Scientist: A glutamate sits in a loop just beyond one of the helices of our target, an ArsR/SmtB family metalloregulator transcription factor from Actinomycetes. The binder is a nanobody, numbered sequentially along its chain.

Target: MAMDRLCVSADIAAGVSPAAALFHSLGDETRLRIVQRLSRGEARVVDLTTELGLAQSTVSKHLACLRGCGLVDYRAEGRQSFYALTRPELMDLLASAEHLLAATGHDVTLRPAGEMR

Starting nanobody: EVQLLESGGGLVQAGDSLRLSCAASGRTSSIYAMGWFRQAPGKEREFVAAINRSGGSTYYADSVKGRFTISRDNAKNTVYLQMNSLKPEDTAIYYCAALVFRLDRFIRDEKFYYYWGQGTQVTVSS

Predicted complex (target, then binder):
């Protein structure tokens, strides 16, 4: 439904603000791990389930959320769908978040080291 | 931010050759691949050729295979499109584009190219 596509909780109405929807979509540890993996290249759902130790339905739900926010898309090849990040701006946002976290005393890596190559 | 600047377009006759250049500047270390797309009058933009950063993989549209060659000079952050045996059907605006994420399976799909040049006109008269 529209709320599921916007990746908002039941407590946040769809369409409150695109910025709120964006930050809500990124405010999930599992979705951040998926974004990190996709920053290294495309992946099938099965690749994500295997690498992240998650159920297929969980991965699919998170990908639908990220796609609904415009952050990922996919290409079908046969019976498989390969997902990829679509927006380089997302990497800049994550870098800024790392800077902010460091300034507040948290050493968190959101962007894999050296992956900008 | 990455800026792409195409050059080398012009008016030529059928059978002639042209070499297009696309120089990248700015945060060029973020670029995984660069490619060329073209748009003829009244038609949708189409993939022409692409080359990834390693230089080991090149990709071509069927309509240009054997006639066009893409290459790169990593020291200059520049890709070249050598266009031989030009036909009137090659008349188009040629756009350079850059792919940030490592997406070899999507190399022909323009929706995954984030940075775009302004385009350079190639006209091939019969």
């Amino acid at each position: 439904m529209a709320m599921d596509r916007l990746c908002v909780s039941a407590d946040i109405a769809a369409g409150v603000s695109p910025a709120a929807a964006l930050f809500h979509s990124l405010g999930d540890e599992t979705r951040l791990r998926i974004v990190q993996r996709l920053s290294r290249g495309e992946a099938r759902v099965v690749d994500l389930t295997t690498e992240l130790g998650l159920a297929q339905s969980t991965v699919s739900k998170h990908l639908a959320c990220l796609r609904g926010c415009g952050l990922v898309d996919y290409r079908a090849e046969g019976r498989q769908s390969f997902y990829a990040l679509t927006r380089p701006e997302l990497m800049d946002l994550l870098a800024s978040a790392e800077h902010l976290l460091a300034a507040t005393g948290h050493d968190v890596t959101l962007r894999p080291a050296g992956e900008m190559r | 931010e990455v800026q792409l600047l195409e050059s080398g377009g012009g008016l030529v006759q059928a059978g002639d050759s042209l070499r297009l250049s696309c120089a990248a500047s700015g945060r060029t270390s973020s670029i995984y691949a660069m490619g060329w797309f073209r748009q003829a009058p009244g038609k949708e933009r189409e993939f022409v050729a692409a080359i990834n950063r390693s230089g080991g993989s090149t990709y071509y549209a069927d309509s240009v295979k054997g006639r066009f060659t893409i290459s790169r000079d990593n020291a200059k952050n520049t890709v070249y499109l050598q266009m031989n045996s030009l036909k009137p059907e090659d008349t188009a605006i040629y756009y350079c584009a850059a792919l940030v994420f490592r997406l070899d399976r999507f190399i022909r799909d323009e929706k995954f190219y984030y940075y775009w040049g302004q385009g350079t006109q190639v006209t091939v008269s019969s």

Colleague: Every structure and binding effect here is a computer's judgment of a modelled interface, not a measurement. The starting nanobody has no reliably placed position on the target, so it has no contacts to describe.

Scientist: If the F101W variant were made, in CDR3, would it lose grip?

Colleague: Yes, its predicted grip loosens. The larger ring leaves the pose uncertain, so no contact explains the drop.

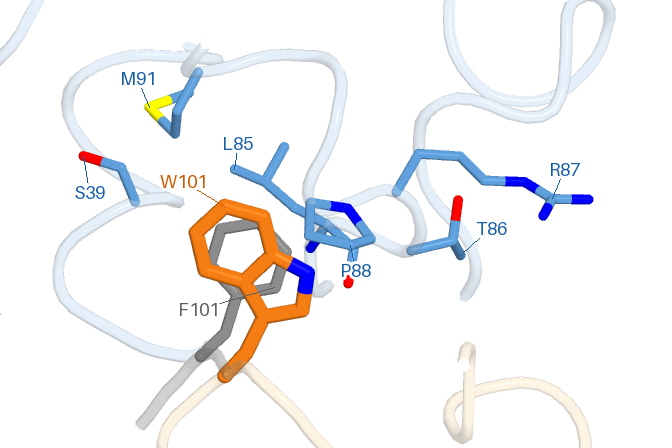
F101W near target Leu85, Pro88 and Met91, with the old side chain gray, the new one orange and target residues blue. Dashes in these pictures mark polar contacts in a single prediction; only those that persist from model to model count as bonds in the text.

Scientist: Would binding suffer with S29N, in CDR1?

Colleague: No, it is predicted to hold about steady. One small polar residue replaces another, and the pose stays unresolved.

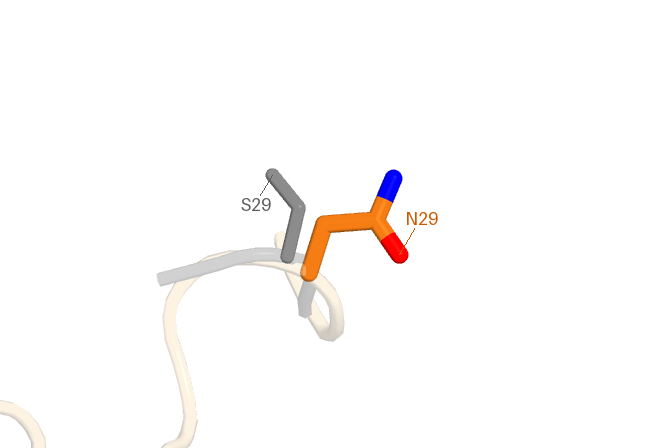
S29N, with no target residue near enough to draw.

Scientist: What would you expect from R105W, in CDR3?

Colleague: Probably weaker binding. Trading a positive charge for a big aromatic ring yields no dependable pose, and no clear reason.

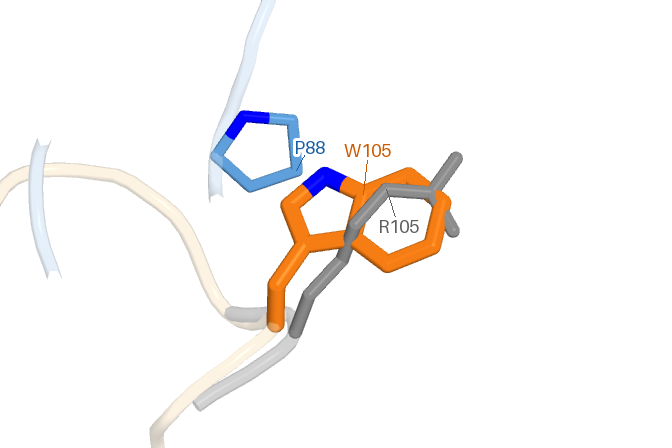
R105W near target Pro88, with the old binder laid onto the new pose.

Scientist: Is binding diminished in F101W+R105H+Y114K, all in CDR3?

Colleague: No, it is predicted to be enhanced, and this becomes the parent sequence. A definite pose appears. Trp101 rests against the target's helical Pro88 and Met91. His105 hydrogen-bonds to target Glu42, that loop glutamate, and Glu77, and lies against Phe82. Lys114 meets target Pro88 and forms a salt bridge with Asp92. The pairings make chemical sense, but no single mutation earns the credit, and F101W alone fares worse.

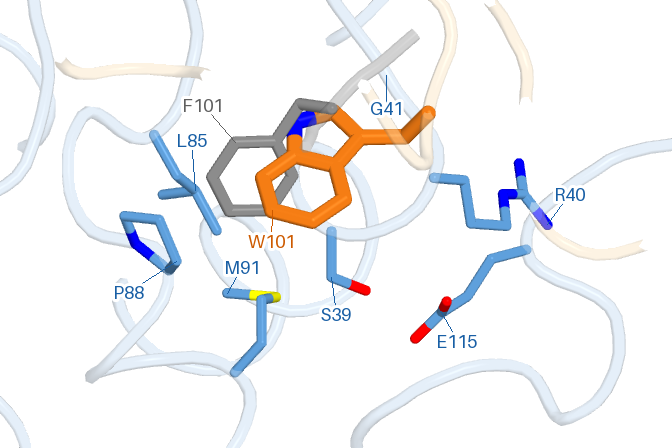
F101W in the triple variant, near target Leu85, Pro88 and Met91.

Scientist: Leu103, in CDR3, presses against target Gly41 and Glu42. Is L103A a gain-of-affinity substitution?

Colleague: Yes, predicted affinity improves, and we keep it. Ala103 only grazes target Glu42 and Ala84, but Trp101 now reaches target Leu85, and His105 reaches Arg75. A smaller side chain may let its neighbours settle closer.

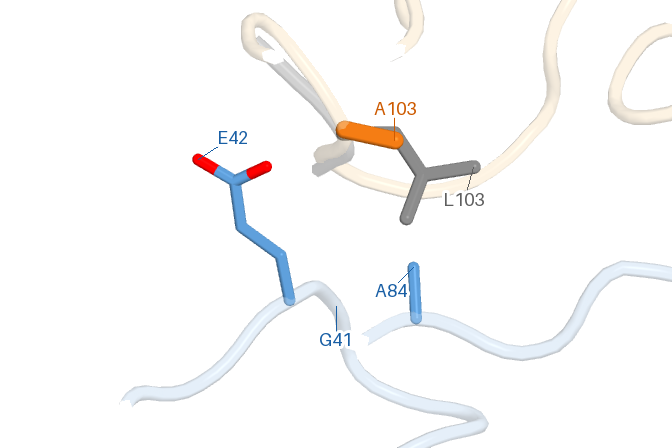
L103A beside target Gly41, Glu42 and Ala84.

Scientist: CDR3's Tyr113 just brushes target Pro88. Suppose Y113H goes in: what happens to binding?

Colleague: Predicted binding falls sharply, and the pose becomes unreliable. So faint a contact doesn't explain that; perhaps the tyrosine supports the loop's shape.

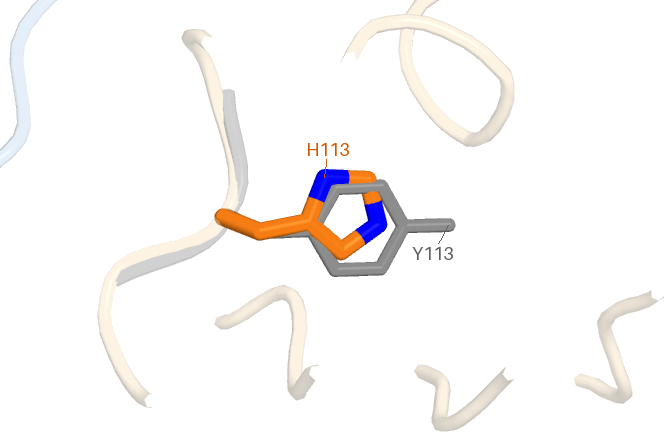
Y113H laid onto the earlier design's pose, with no target residue near enough to draw.

Scientist: Phe106, in CDR3, lies against target Glu42 and the strand residues Asp73 to Arg75 and Phe82 to Ala84. Would F106W lose grip?

Colleague: Yes, its modelled grip loosens greatly, and no trustworthy pose remains. Phenylalanine presumably fits this surface too closely to leave room for tryptophan.

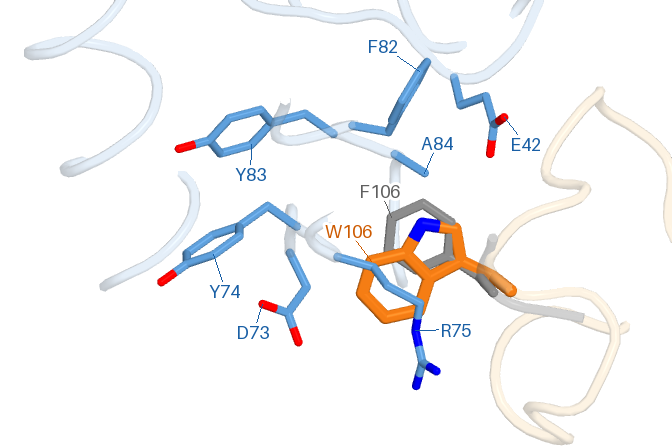
F106W among target Glu42, Asp73, Tyr74, Arg75, Phe82, Tyr83 and Ala84.

Scientist: CDR3's Arg102 makes a backbone-to-backbone hydrogen bond with target Glu42. Would binding suffer with R102Y?

Colleague: Yes, severely in the prediction, with no settled pose. Tyrosine could make the same backbone bond, so the cause may be its bulky ring or the loss of positive charge near the glutamate.

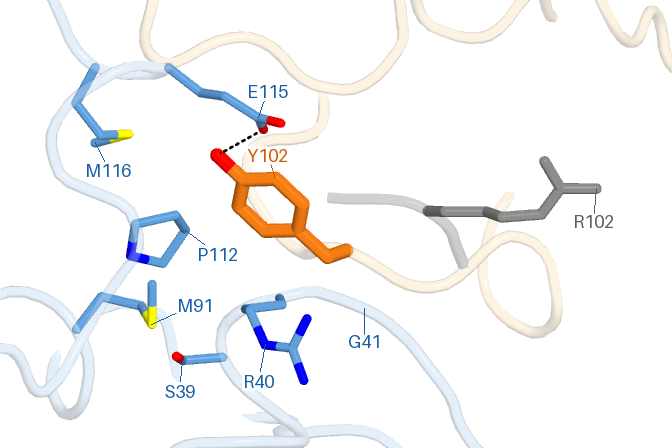
R102Y near target Ser39, Arg40, Gly41 and Met116.

Scientist: Asp109, in CDR3, forms a salt bridge with target Arg75 but sits near the like-charged Asp73. What would you expect from D109N?

Colleague: Probably much weaker binding, and the pose is no longer dependable. Asparagine gives up the salt bridge while staying polar, so perhaps it offers nothing in exchange.

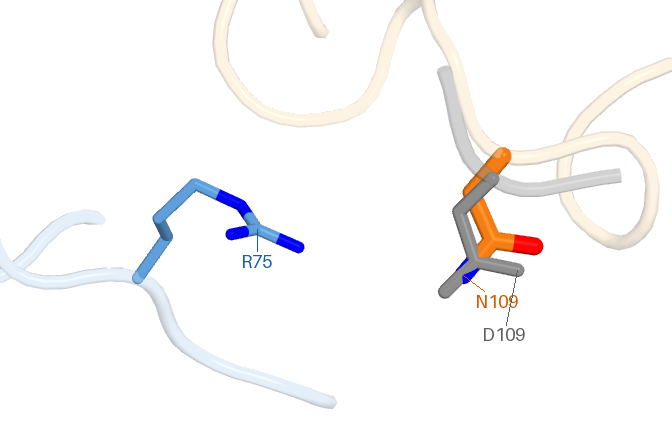
D109N beside target Arg75.

Scientist: In CDR1, Ser30 skims target Glu115 and Met116, while Tyr32 has no consistent contact. Neither does CDR2's Arg53. Is binding diminished in S30L+Y32T+R53Y?

Colleague: Yes, predicted binding is greatly diminished, and the placement turns uncertain. Those sparse contacts don't explain it, and the blame can't be assigned to one mutation.

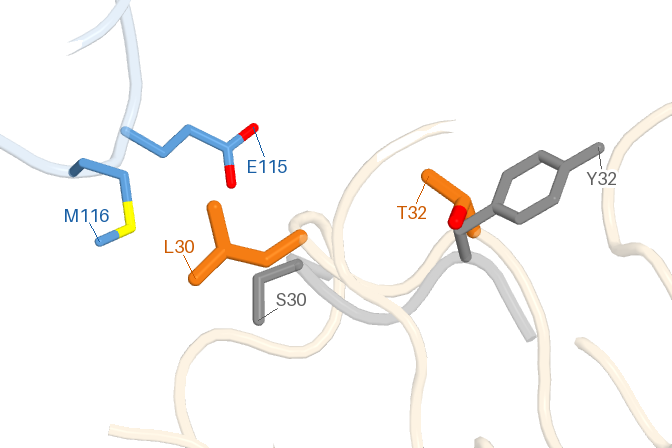
S30L and Y32T near target Glu115 and Met116.

Scientist: Ala103 lightly touches target Glu42 and Ala84. Is A103H a gain-of-affinity substitution?

Colleague: No, it cuts predicted affinity heavily and leaves no convincing pose. With alanine also outdoing leucine, the likely lesson is that space here is tight.

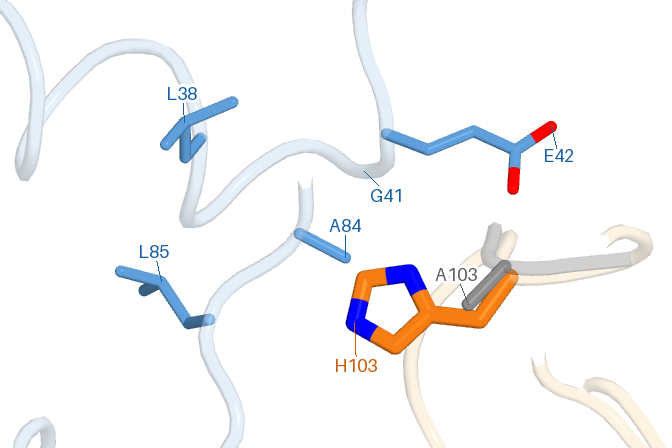
A103H among target Leu38, Gly41, Glu42, Ala84 and Leu85.

Scientist: CDR3's Phe112 leans on target Ala84, Leu85 and Thr86. What happens to binding with F112I?

Colleague: Predicted binding rises substantially, giving a new parent sequence. Ile112 only grazes target Leu85, Thr86 and Pro88. Arg102, however, gains a salt bridge with target Glu42 and a further hydrogen bond to its backbone, though it also nears the positive Arg37. Phe106 loses target Phe82 and Tyr83, and the binder's Lys111 loses its salt bridge with target Asp73. Removing the ring may let the loop reseat in a way that outweighs those losses.

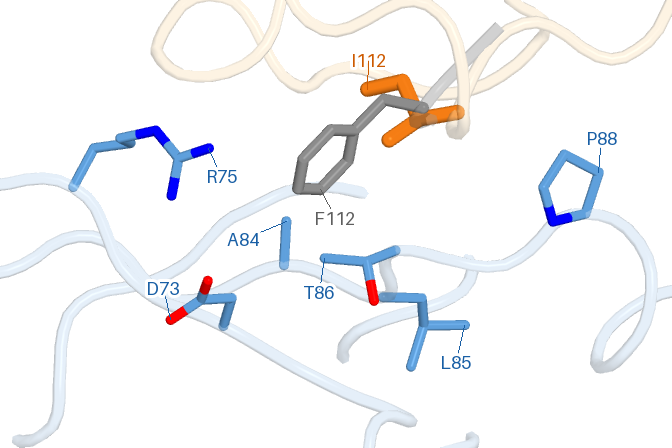
F112I near target Ala84, Leu85, Thr86 and Pro88.

Scientist: Trp101 covers target Leu85, Pro88 and Met91, and Ala103 grazes Glu42 and Ala84. Their CDR3 neighbour Asp104 makes a backbone hydrogen bond to target Glu42, despite the matching charge. Would W101I+A103V+D104R lose grip?

Colleague: Yes, its predicted grip loosens. Arg104 keeps the backbone bond and adds a salt bridge with target Glu77, and Val103 packs against Glu42. But Ile101 contacts target Gly41 instead of the hydrophobic patch, and Arg102 loses its salt bridge and extra hydrogen bond to Glu42, while moving away from Arg37. The lost contacts plausibly outweigh the gains, though the mutations can't be separated.

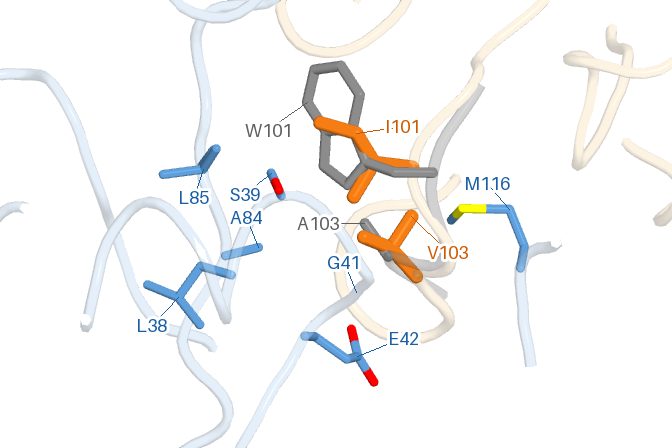
W101I and A103V near target Gly41, Glu42, Ala84 and Leu85.

Scientist: In this parent sequence, Ser29 has a glancing contact with target Met116. Would binding suffer with S29N?

Colleague: No, it is again predicted to hold about steady, and serine stays. Asn29 merely brushes target Glu115 and Arg117, which suggests a peripheral position.

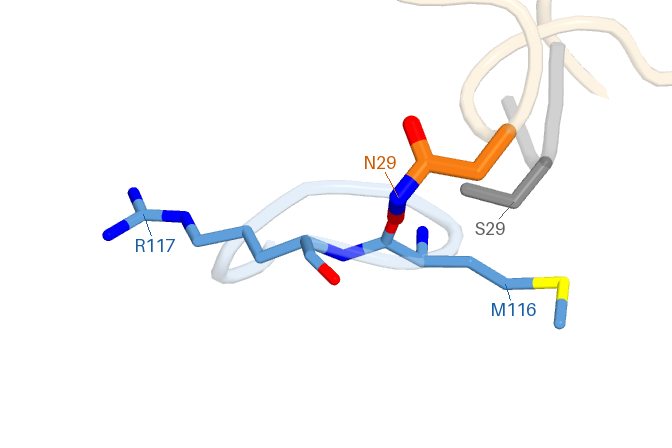
S29N near target Met116 and Arg117.

Scientist: Asp109 still has its salt bridge with target Arg75. What would you expect from D109L?

Colleague: Probably stronger binding, and it is carried forward. Leu109 packs against target Thr86, and Phe106 regains Phe82 and Tyr83. So the salt bridge is dispensable here. Leucine may compensate with nonpolar packing that asparagine cannot supply, although D109N is made in a parent sequence that still has Phe112.

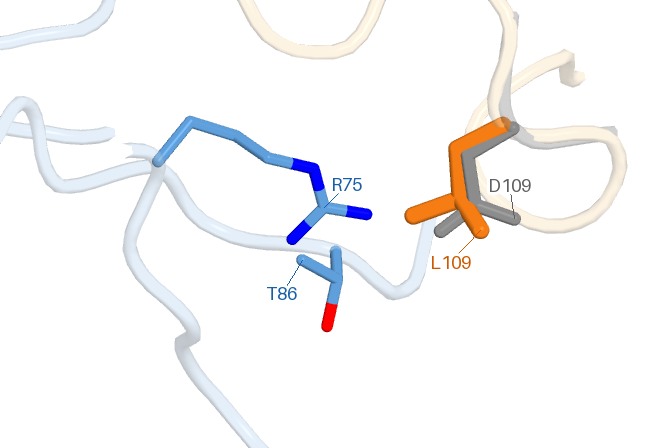
D109L near target Arg75 and Thr86.

Scientist: Which design is best overall?

Colleague: That one, F101W+L103A+R105H+D109L+F112I+Y114K. It has a confidently modelled interface and is predicted to bind far better than the start.

Final nanobody: EVQLLESGGGLVQAGDSLRLSCAASGRTSSIYAMGWFRQAPGKEREFVAAINRSGGSTYYADSVKGRFTISRDNAKNTVYLQMNSLKPEDTAIYYCAALVWRADHFIRLEKIYKYWGQGTQVTVSS

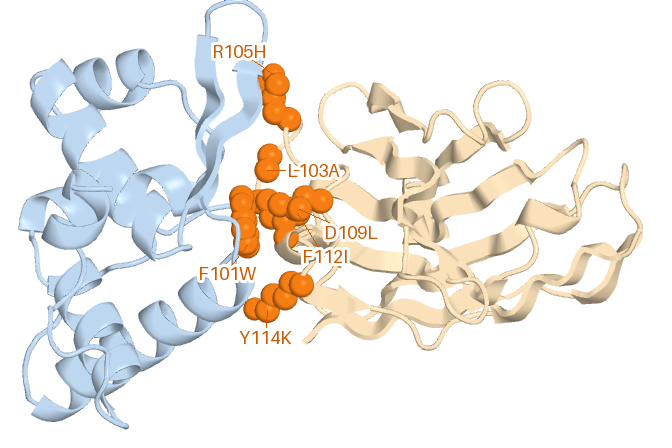
The final complex, with the target pale blue, the binder pale orange and side chains that differ from the start as orange spheres.

Scientist: So what does this target want from a binder?

Colleague: The predictions favor an interface carried by CDR3. Target Glu42 is the polar hub, hydrogen-bonded by the binder's Arg102, His105 and the backbone of Asp104. Arginine at 102 adds a salt bridge, and histidine at 105 also bonds to target Glu77.

Around that hub, they favor phenylalanine at binder position 106 on the target's strands, and aliphatic Leu109 and Ile112 against target Thr86. The best design also has a broad Trp101 ring over target Leu85, Pro88 and Met91, and a positive Lys114 facing Asp92, though these and His105 arrive only as a set. The binder's Ser30 and Val100 add packing against target Met116.

They favor keeping position 103 small and retaining Tyr113, and avoiding tryptophan at 106, tyrosine at 102 and asparagine at 109. Above all, they favor judging each side chain by its effect on the whole loop, since one that touches less may let its neighbours fit better.